# An antibody Fv against a HicB family antitoxin

The target was a bacterial HicB family antitoxin from a type II toxin-antitoxin system, with this sequence: MNMKKFSKKIRCLSENPCNGELHLKTIKYKLNVKGKIIAIPDIEVWECNLCREHFYPYESSKKIDLYKQYSGKIMLRINPEIHSKLVQIAKKHHRSLNQEINYLLRKNTLTHKNTFFHH

The starting binder was an antibody Fv, with these heavy and light variable domains: VH: EVQLQQFGAELVKPGASVKISCKASGYTFTDDFMDWVKQSHGKSLEWIGDIYPGDGNTVYNQKFKGKATLTVDKSSSTAYMELRSLTSEDTAIYYCARYYSNPDIHWGQGTSVTVSS VL: DIVMTQSPSSLSVSAGEKVTMSCKSSQSLVLEFSKRSSLAWYQQKPGQPPKLLISGADIRDSGVPDRFTGSGSGTDFTLTISSVQAEDLAVYYCQNLKGMVLTFGAGTKLELK

Co-folded model of the target and the binder:
């Protein structure tokens, strides 16, 4: 996707009159999920340089909605040998079992075949 | 405008702890992450971790877990980093940096920590 | 963690010469919406904190001279100084800004002959 429109000046979209310009920024978005705050990295947002209001592109909104929709709570049956190794690895890294599993899954799902988004 | 005030030098003995400060002004302290970065003499920059002053939540580089502790005092708009069990390898300049967004990151002047016997 | 690799470790050039330095990331830094790469270049002069030069891999920060150009995307990035001046004596760092854990390259030291 060619995003040449991002090099052009874009005026603020606030309902209150504002002569500001929108600038594309990347933030750590704070999401409240059932009373728990989580930070979502790599959220792109248009920010007005005067009123500082934020306007979210569709891709950013979809990522935020994903975090709202999926709690991350699932039940798995794991091979006992693998389970034992995960407990040992988590202890070595001073993490909970849950934290270690998420770390390992993140490495593998983030590096997995996103060729169509690399361009 | 945005200012992160750090004091310039700390001289400490091996085995001791030091707590260095970063006083913020020019923005709402609780709205933005505060990052900490180590720079050893003649070496590259290493990210230590960040803290969100609004709730005190921290993320650490695994290398610095057990070495560094990040805290904040909301009433004085001050972020702190405590380094424990100091050795000569902890001798470095330590920066605080306000992470508003990419690309808007604002750096303090750094605190030089020297660990000597 | 995303590993950032810079080369060369140092450059020695005459004033007015063109220099190019490399930064490579172990993973793609491409952002989902803009397709820009979440990479910054910093200049650090002796005794000073790092100063932002380039964001988004190729966007010059305000007040940065036109002789500084960032290029590349994905995993391979380049900083070019078209005509080196005396005030450009510094160490240049690239920084990964994608994800929660931010990482830096080891730096490229620019020296004048």
């Amino acid at each position: 996707m060619n995003m040449k429109k991002f090099s052009k000046k874009i005026r603020c979209l606030s309902e209150n009159p504002c002569n500001g310009e929108l600038h594309l920024k990347t933030i750590k978005y704070k999401l409240n999920v059932k009373g728990k705050i989580i930070a979502i990295p790599d959220i792109e947002v248009w920010e007005c340089n005067l009123c500082r209001e934020h306007f979210y592109p569709y891709e950013s909104s979809k990522k935020i909605d994903l975090y709202k929709q999926y709690s991350g709570k699932i039940m798995l049956r794991i091979n006992p040998e693998i389970h034992s190794k995960l407990v040992q690895i988590a202890k070595k890294h001073h993490r909970s079992l849950n934290q270690e599993i998420n770390y390992l899954l993140r490495k593998n799902t983030l590096t997995h075949k996103n060729t169509f988004f690399h361009h | 405008e945005v200012q992160l005030q750090q004091f310039g030098a700390e001289l400490v003995k091996p085995g001791a702890s030091v707590k260095i400060s970063c006083k913020a002004s020019g923005y709402t302290f609780t709205d933005d992450f505060m990052d900490w970065v180590k720079q050893s003499h003649g070496k590259s920059l290493e990210w230590i971790g960040d803290i969100y002053p609004g709730d005190g939540n921290t993320v650490y580089n695994q290398k610095f877990k057990g070495k560094a502790t990040l805290t904040v005092d909301k009433s004085s708009s001050t972020a702190y980093m405590e380094l424990r069990s100091l050795t000569s390898e902890d001798t470095a300049i330590y920066y605080c940096a306000r992470y508003y967004s990419n690309p808007d990151i604002h750096w303090g002047q750094g605190t030089s920590v020297t660990v000597s016997s | 963690d995303i590993v950032m690799t810079q080369s060369p470790s140092s450059l020695s050039v005459s004033a007015g010469e063109k220099v190019t330095m490399s930064c490579k990331s172990s993973q793609s830094l491409v952002l989902e919406f803009s397709k820009r790469s979440s990479l910054a270049w910093y200049q650090q002069k002796p005794g000073q904190p790092p100063k932002l030069l380039i964001s988004g891999a190729d966007i010059r920060d305000s007040g940065v001279p036109d002789r500084f150009t960032g290029s590349g995307s994905g995993t391979d990035f380049t900083l070019t100084i078209s005509s080196v001046q005396a005030e450009d004596l510094a160490v240049y760092y690239c920084q990964n800004l994608k994800g929660m854990v931010l990482t830096f390259g080891a730096g490229t030291k620019l020296e004048l002959k």

The site lay mostly on the target's strands and had two differently charged sides. The heavy chain faced a lysine-rich stretch containing Lys25, Thr26, Lys28 and Lys30. The light chain faced the acidic Asp42, Glu44 and Glu59, along with nonpolar surface from Leu24, Pro41 and Pro57.

All structures and binding effects described here were computed, and none was measured. Numbering runs sequentially along each chain, with no antibody scheme. Binder residues are marked heavy or light, and unmarked residues belong to the target. Each mutant was compared with the baseline, meaning the best design up to that point.

## Contacts along the target's strands

The first mutant had glutamate in place of heavy Tyr52 and valine in place of light Gly99. It scored below the baseline. The tyrosine, in CDR-H2, had lain against Lys30, while the glycine, in CDR-L3, had made a backbone hydrogen bond to Asp42. The mutant could not be placed reliably, so any explanation is an inference. Glutamate offered a complementary charge but no ring to support the lysine's hydrocarbon stem, and valine may have strained a backbone suited to glycine.

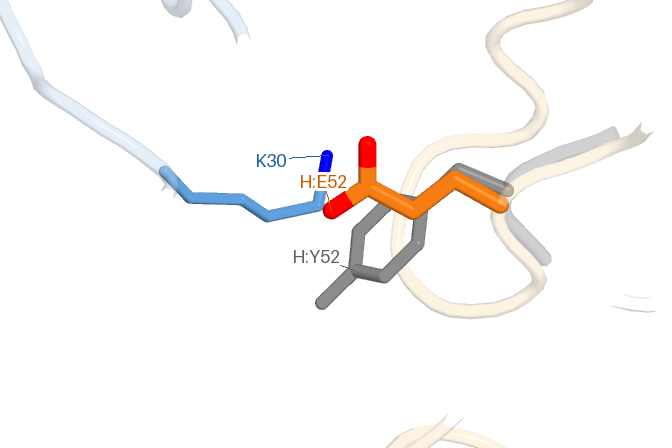
Glutamate in place of heavy Tyr52 is overlaid on the baseline pose near Lys30, with the old side chain gray, the new one orange and target residues blue. Here and below, any dashes link polar atoms that lie close in one sampled model; the description keeps to bonds found in a majority of the models.

Next came asparagine in place of both light Ser37 and light Met100, a pair disfavored by the calculation. The serine had made no consistent contact, whereas the methionine had rested on Lys28 and Pro41. The mutant's binding position was uncertain. A short amide was plausibly a poor replacement for that nonpolar contact, although the other edit could have disturbed CDR-L1.

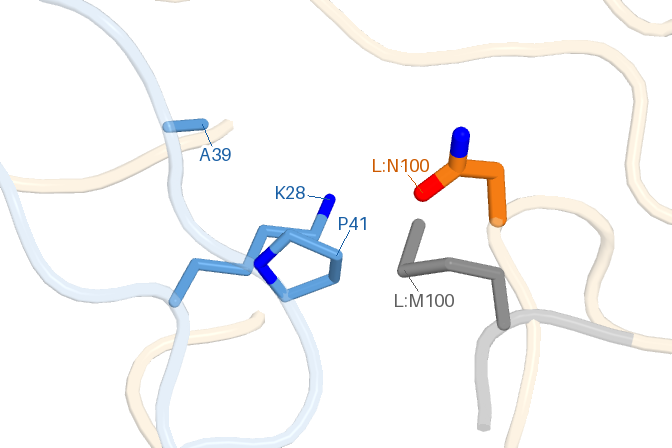
Asparagine in place of light Met100 is shown with Lys28, Ala39 and Pro41.

With asparagine in place of both heavy Ser101 and light Leu31, the modelled interaction got much weaker. The serine, in CDR-H3, had sat against Lys25, and the leucine, in CDR-L1, against Asp42 and Glu44. No dependable pose emerged. One edit may have crowded a small space, while the other removed a hydrophobic surface.

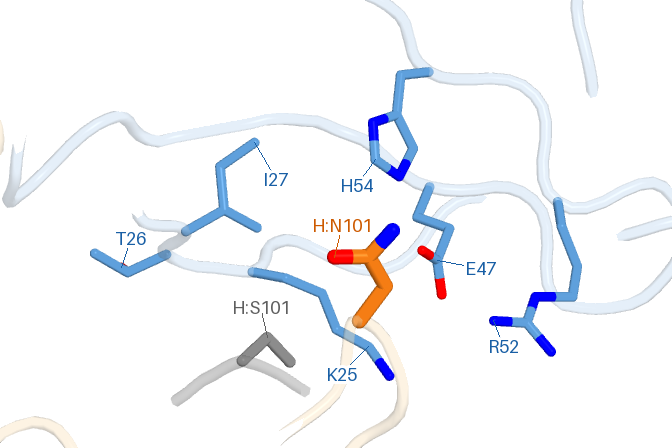
Asparagine in place of heavy Ser101 is overlaid on the baseline pose near Lys25, Thr26, Glu47 and Arg52.

Glutamine in place of heavy Phe33, together with arginine in place of light Ser34, was predicted to be severely damaging. The phenylalanine, in CDR-H1, had packed against Lys28, and the serine had hydrogen-bonded to Glu44 through both backbone and side chain. Again the pose was unresolved. Arginine beside a glutamate looks attractive on paper, but it probably could not reproduce serine's short-range geometry. Losing the aromatic ring could equally have been responsible.

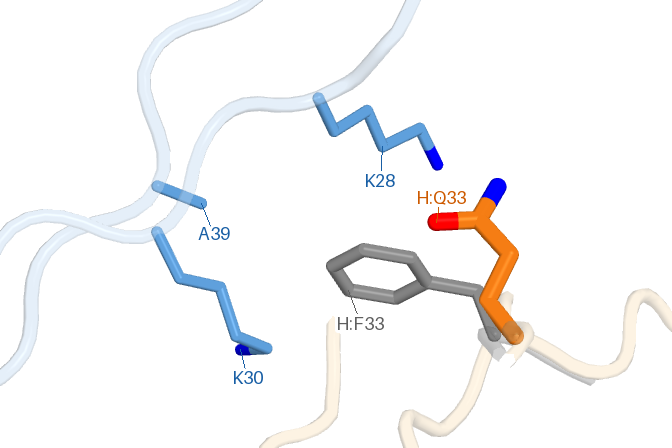
Glutamine in place of heavy Phe33 is overlaid on the baseline pose near Lys28, Lys30 and Ala39.

## The CDR-H3 loop and its neighbors

Aspartate in place of heavy Asn102 and glycine in place of light Lys35 were predicted to be tolerated, with essentially no change. Heavy position 102 kept its backbone-to-backbone hydrogen bond with Thr26, a bond that needs no particular side chain. Light position 35 had no lasting contact in either form. The starting design remained the baseline.

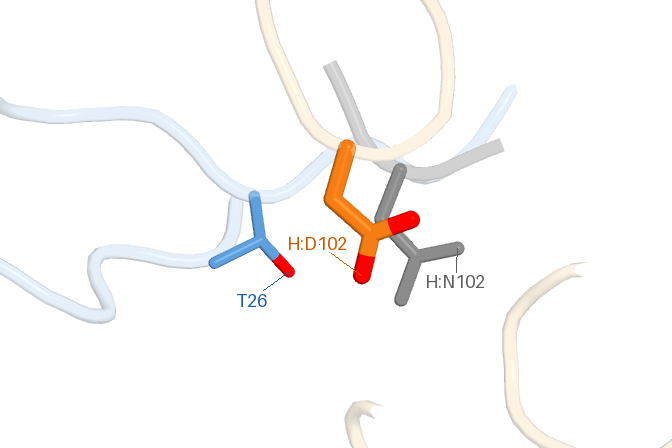
Aspartate in place of heavy Asn102 is shown beside Thr26.

The following mutant carried glutamate in place of heavy Pro103 and phenylalanine in place of light Met100. It was strongly favored by the calculation. The proline had only grazed Lys25, but the glutamate packed against it and hydrogen-bonded to the backbone of Thr26. In CDR-L3, the phenylalanine kept the Pro41 contact and traded Lys28 for Ala39. Heavy Asn102 and light Leu31 also settled against Thr26, while heavy Ser101 left Lys25.

An acid beside a lysine and a ring on a nonpolar patch both made chemical sense, but their contributions could not be separated. Both edits were carried into the new baseline.

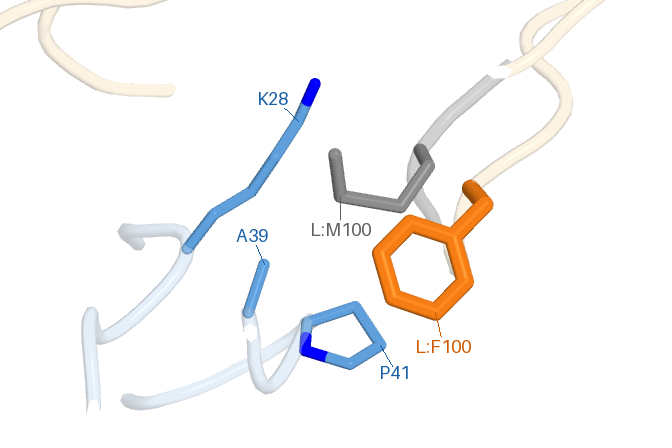
Phenylalanine in place of light Met100 is shown with Lys28, Ala39 and Pro41.

Arginine in place of heavy Thr58, with lysine in place of heavy Tyr100, scored about level with that baseline and was not kept. The threonine had brushed Gln99, and the arginine found no stable partner. The tyrosine had packed on Glu47 and hydrogen-bonded to it, whereas the lysine merely skimmed Ile27. Heavy Asp104 lost its salt bridge to Lys25, and heavy Asp55 gained contact with Ile37. These contacts did not readily explain why the losses cost so little.

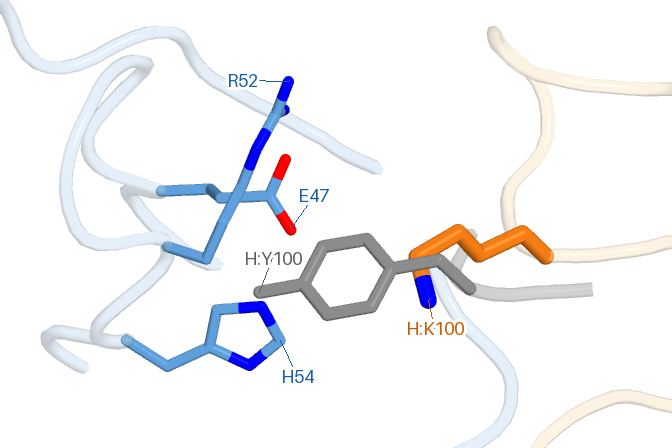
Lysine in place of heavy Tyr100 is shown with Glu47, Arg52 and His54.

## CDR-L1 and the flanks of Thr26

Alanine in place of light Phe33 and valine in place of light Leu97 were predicted to be advantageous. The phenylalanine had touched Phe6, Leu24, Glu44, Trp46, Pro57 and Glu59. Alanine retained only Glu44, Pro57 and Glu59, including the backbone hydrogen bond to Glu44. Light position 97 stayed at the fringe of Asp42. Elsewhere, heavy Ser101 returned to Lys25 and light Phe100 reached Lys28, while light Leu31 left Thr26 and Asp42.

So a smaller footprint at light position 33 accompanied a better prediction. Perhaps removing the ring let the loops seat more comfortably, though the valine may have contributed. This mutant became the baseline, with both edits retained.

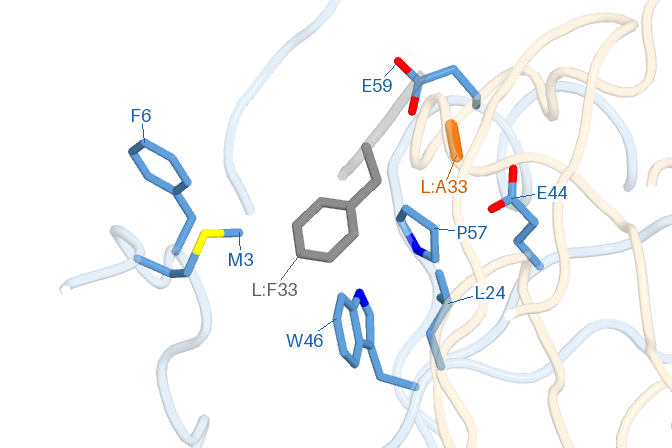
Alanine in place of light Phe33 is shown with Phe6, Leu24, Glu44, Trp46, Pro57 and Glu59.

The next mutant, with glutamine in place of heavy Glu103 and leucine in place of light Arg36, scored far below the baseline. The glutamate had engaged Lys25 and Thr26, and the arginine had leaned on Leu24. No trustworthy pose was obtained. Glutamine preserved glutamate's size but removed its charge, which may have mattered beside Lys25. The arginine's loss was also a possible cause.

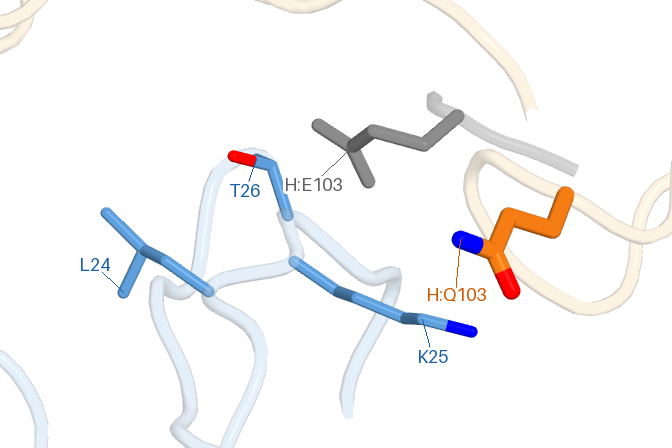
Glutamine in place of heavy Glu103 is overlaid on the baseline pose near Leu24, Lys25 and Thr26.

Glutamate in place of heavy Ser101, combined with isoleucine in place of light Ala33, was heavily disfavored by the calculation. The serine had contacted Lys25, and the alanine had fitted against Glu44, Pro57 and Glu59. With the mutant's placement in doubt, crowding was only a hypothesis. Isoleucine branches close to the backbone, and both larger residues tried at heavy position 101 had now appeared in poorly scoring pairs.

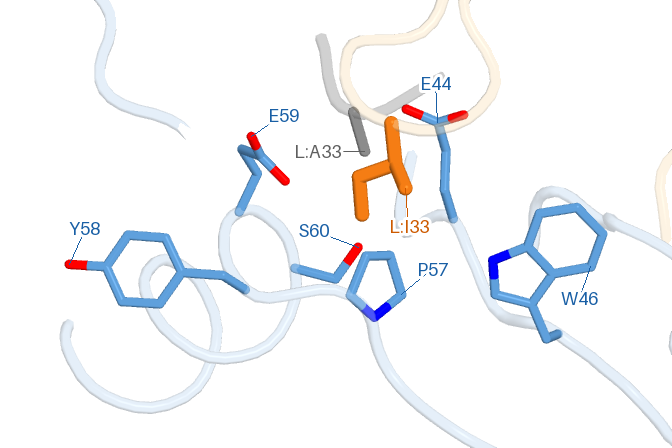
Isoleucine in place of light Ala33 is overlaid on the baseline pose near Glu44, Trp46, Pro57 and Glu59.

When asparagine was put in place of heavy Glu103 and phenylalanine in place of light Ala33, the modelled interaction weakened sharply. The shorter, neutral asparagine lost the hydrogen bond to Thr26 and only brushed Leu24, Lys25 and Thr26. The restored ring regained Leu24 and Trp46 and kept the backbone bond to Glu44. The pattern suggested that broader aromatic contact could not make up for losing the glutamate, and the ring may have carried a cost of its own.

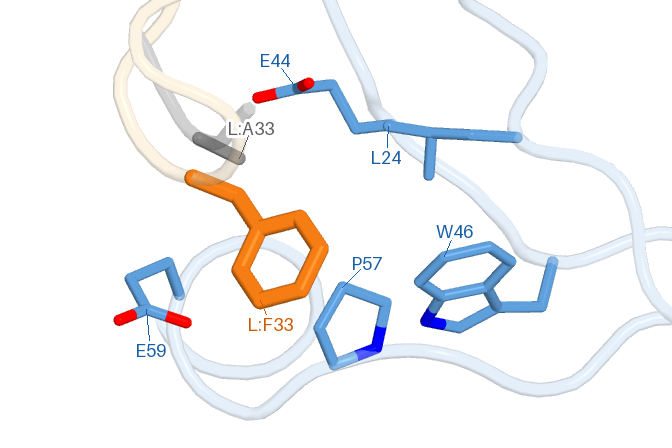
Phenylalanine in place of light Ala33 is shown with Leu24, Glu44, Trp46, Pro57 and Glu59.

## Around Pro41, Glu44 and Lys28

Isoleucine in place of light Lys98 and leucine in place of light Phe100 scored below the baseline. Light position 98 remained marginal to Asp42, and leucine touched Lys28, Ala39 and Pro41 just as phenylalanine had. Heavy Asp35 gained a salt bridge to Lys28, while heavy Asp32 lost one to Lys30. The contacts offered no clear explanation, although a flat ring may have covered the patch better, or removing a lysine near Asp42 may have mattered.

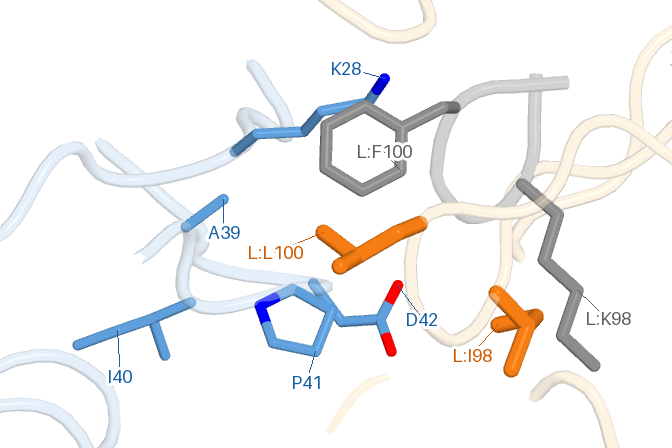
Leucine in place of light Phe100 and isoleucine in place of light Lys98 are shown with Lys28, Ala39, Pro41 and Asp42.

Threonine in place of heavy Asn102, with tyrosine in place of light Ala33, was predicted to be damaging. Threonine preserved both the packing and the backbone bond at Thr26. Tyrosine kept alanine's contacts, reached Phe6, Leu24 and Trp46, and hydrogen-bonded to the tryptophan. Light Leu31 also regained Asp42. However, heavy Tyr99 lost its hold on Thr26 and Lys28, and heavy Asp104 came close to the similarly charged Glu47. The local gains seem to have been outweighed by a poorer fit of CDR-H3, which either edit could have caused.

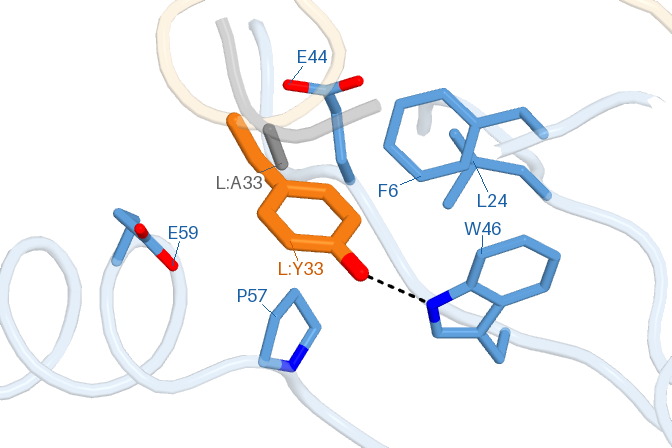
Tyrosine in place of light Ala33 is shown with Phe6, Leu24, Glu44, Trp46, Pro57 and Glu59.

With valine in place of heavy Tyr52 and glutamine in place of heavy Tyr99, the mutant scored far below the baseline. Heavy Tyr52 had covered Lys30 and Ile37, but valine scarcely reached Lys30. Heavy Tyr99 had packed on Lys28 and hydrogen-bonded to the Thr26 backbone, whereas glutamine offered only a hydrogen bond to Lys28. Heavy Glu103 gained a hydrogen bond to Thr26, and heavy Asp32 lost its salt bridge to Lys30. The likely lesson was that these lysines benefited from aromatic packing along their stems.

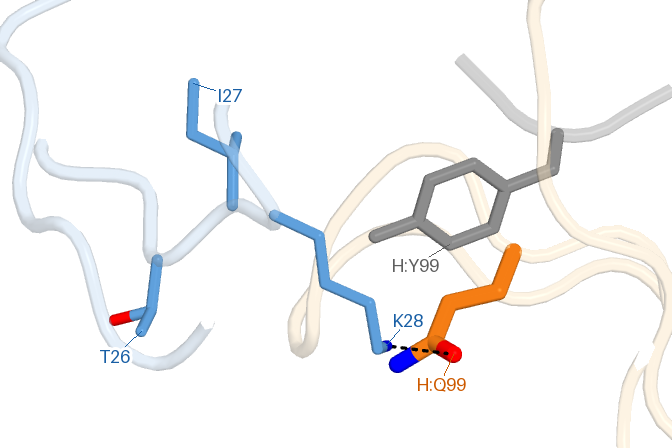
Glutamine in place of heavy Tyr99 is shown with Thr26, Ile27 and Lys28.

## What this target wants from a binder

The best design overall had glutamate in place of heavy Pro103, alanine in place of light Phe33, valine in place of light Leu97 and phenylalanine in place of light Met100. It scored far above the start, and its interface was predicted with confidence.

Its sequence was: VH: EVQLQQFGAELVKPGASVKISCKASGYTFTDDFMDWVKQSHGKSLEWIGDIYPGDGNTVYNQKFKGKATLTVDKSSSTAYMELRSLTSEDTAIYYCARYYSNEDIHWGQGTSVTVSS VL: DIVMTQSPSSLSVSAGEKVTMSCKSSQSLVLEASKRSSLAWYQQKPGQPPKLLISGADIRDSGVPDRFTGSGSGTDFTLTISSVQAEDLAVYYCQNVKGFVLTFGAGTKLELK

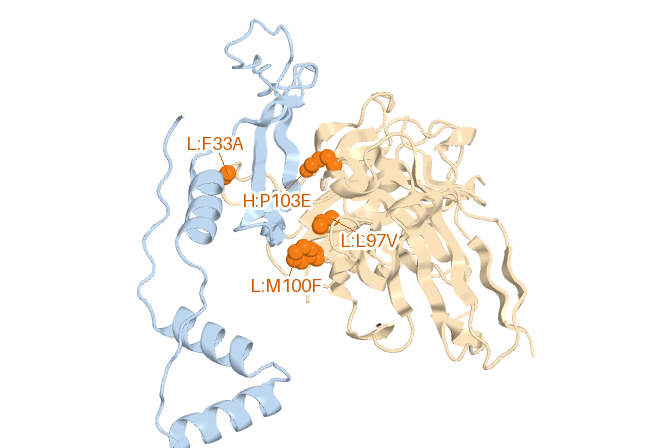
The whole final complex is shown with the target pale blue, the binder pale orange and side chains that differ from the start as orange spheres.

Because the edits came in pairs, preferences at single positions remain inferences. On the lysine-rich side, the predictions favored aromatic rings and acids together. Heavy Phe33, Tyr52 and Tyr99 packed against Lys28 and Lys30, while heavy Asp32, Asp50 and Asp104 formed salt bridges to Lys30, Lys28 and Lys25, respectively. In CDR-H3, the calculation favored a small serine at heavy position 101, a backbone bond from heavy position 102 to Thr26, and glutamate at heavy position 103.

On the acidic side, the predictions favored small residues that let the backbone make hydrogen bonds: light Ala33 and Ser34 at Glu44, and light Gly99 at Asp42. Beside them, light Leu31 packed on Glu44, light Arg36 on Leu24, and light Phe100 on the patch at Ala39 and Pro41.

The predictions argued against enlarging those small residues, replacing heavy Glu103 with a neutral amide, or giving up the rings over Lys28 and Lys30. Neither an extra complementary charge nor a wider spread of contacts was enough to ensure a stronger modelled interaction.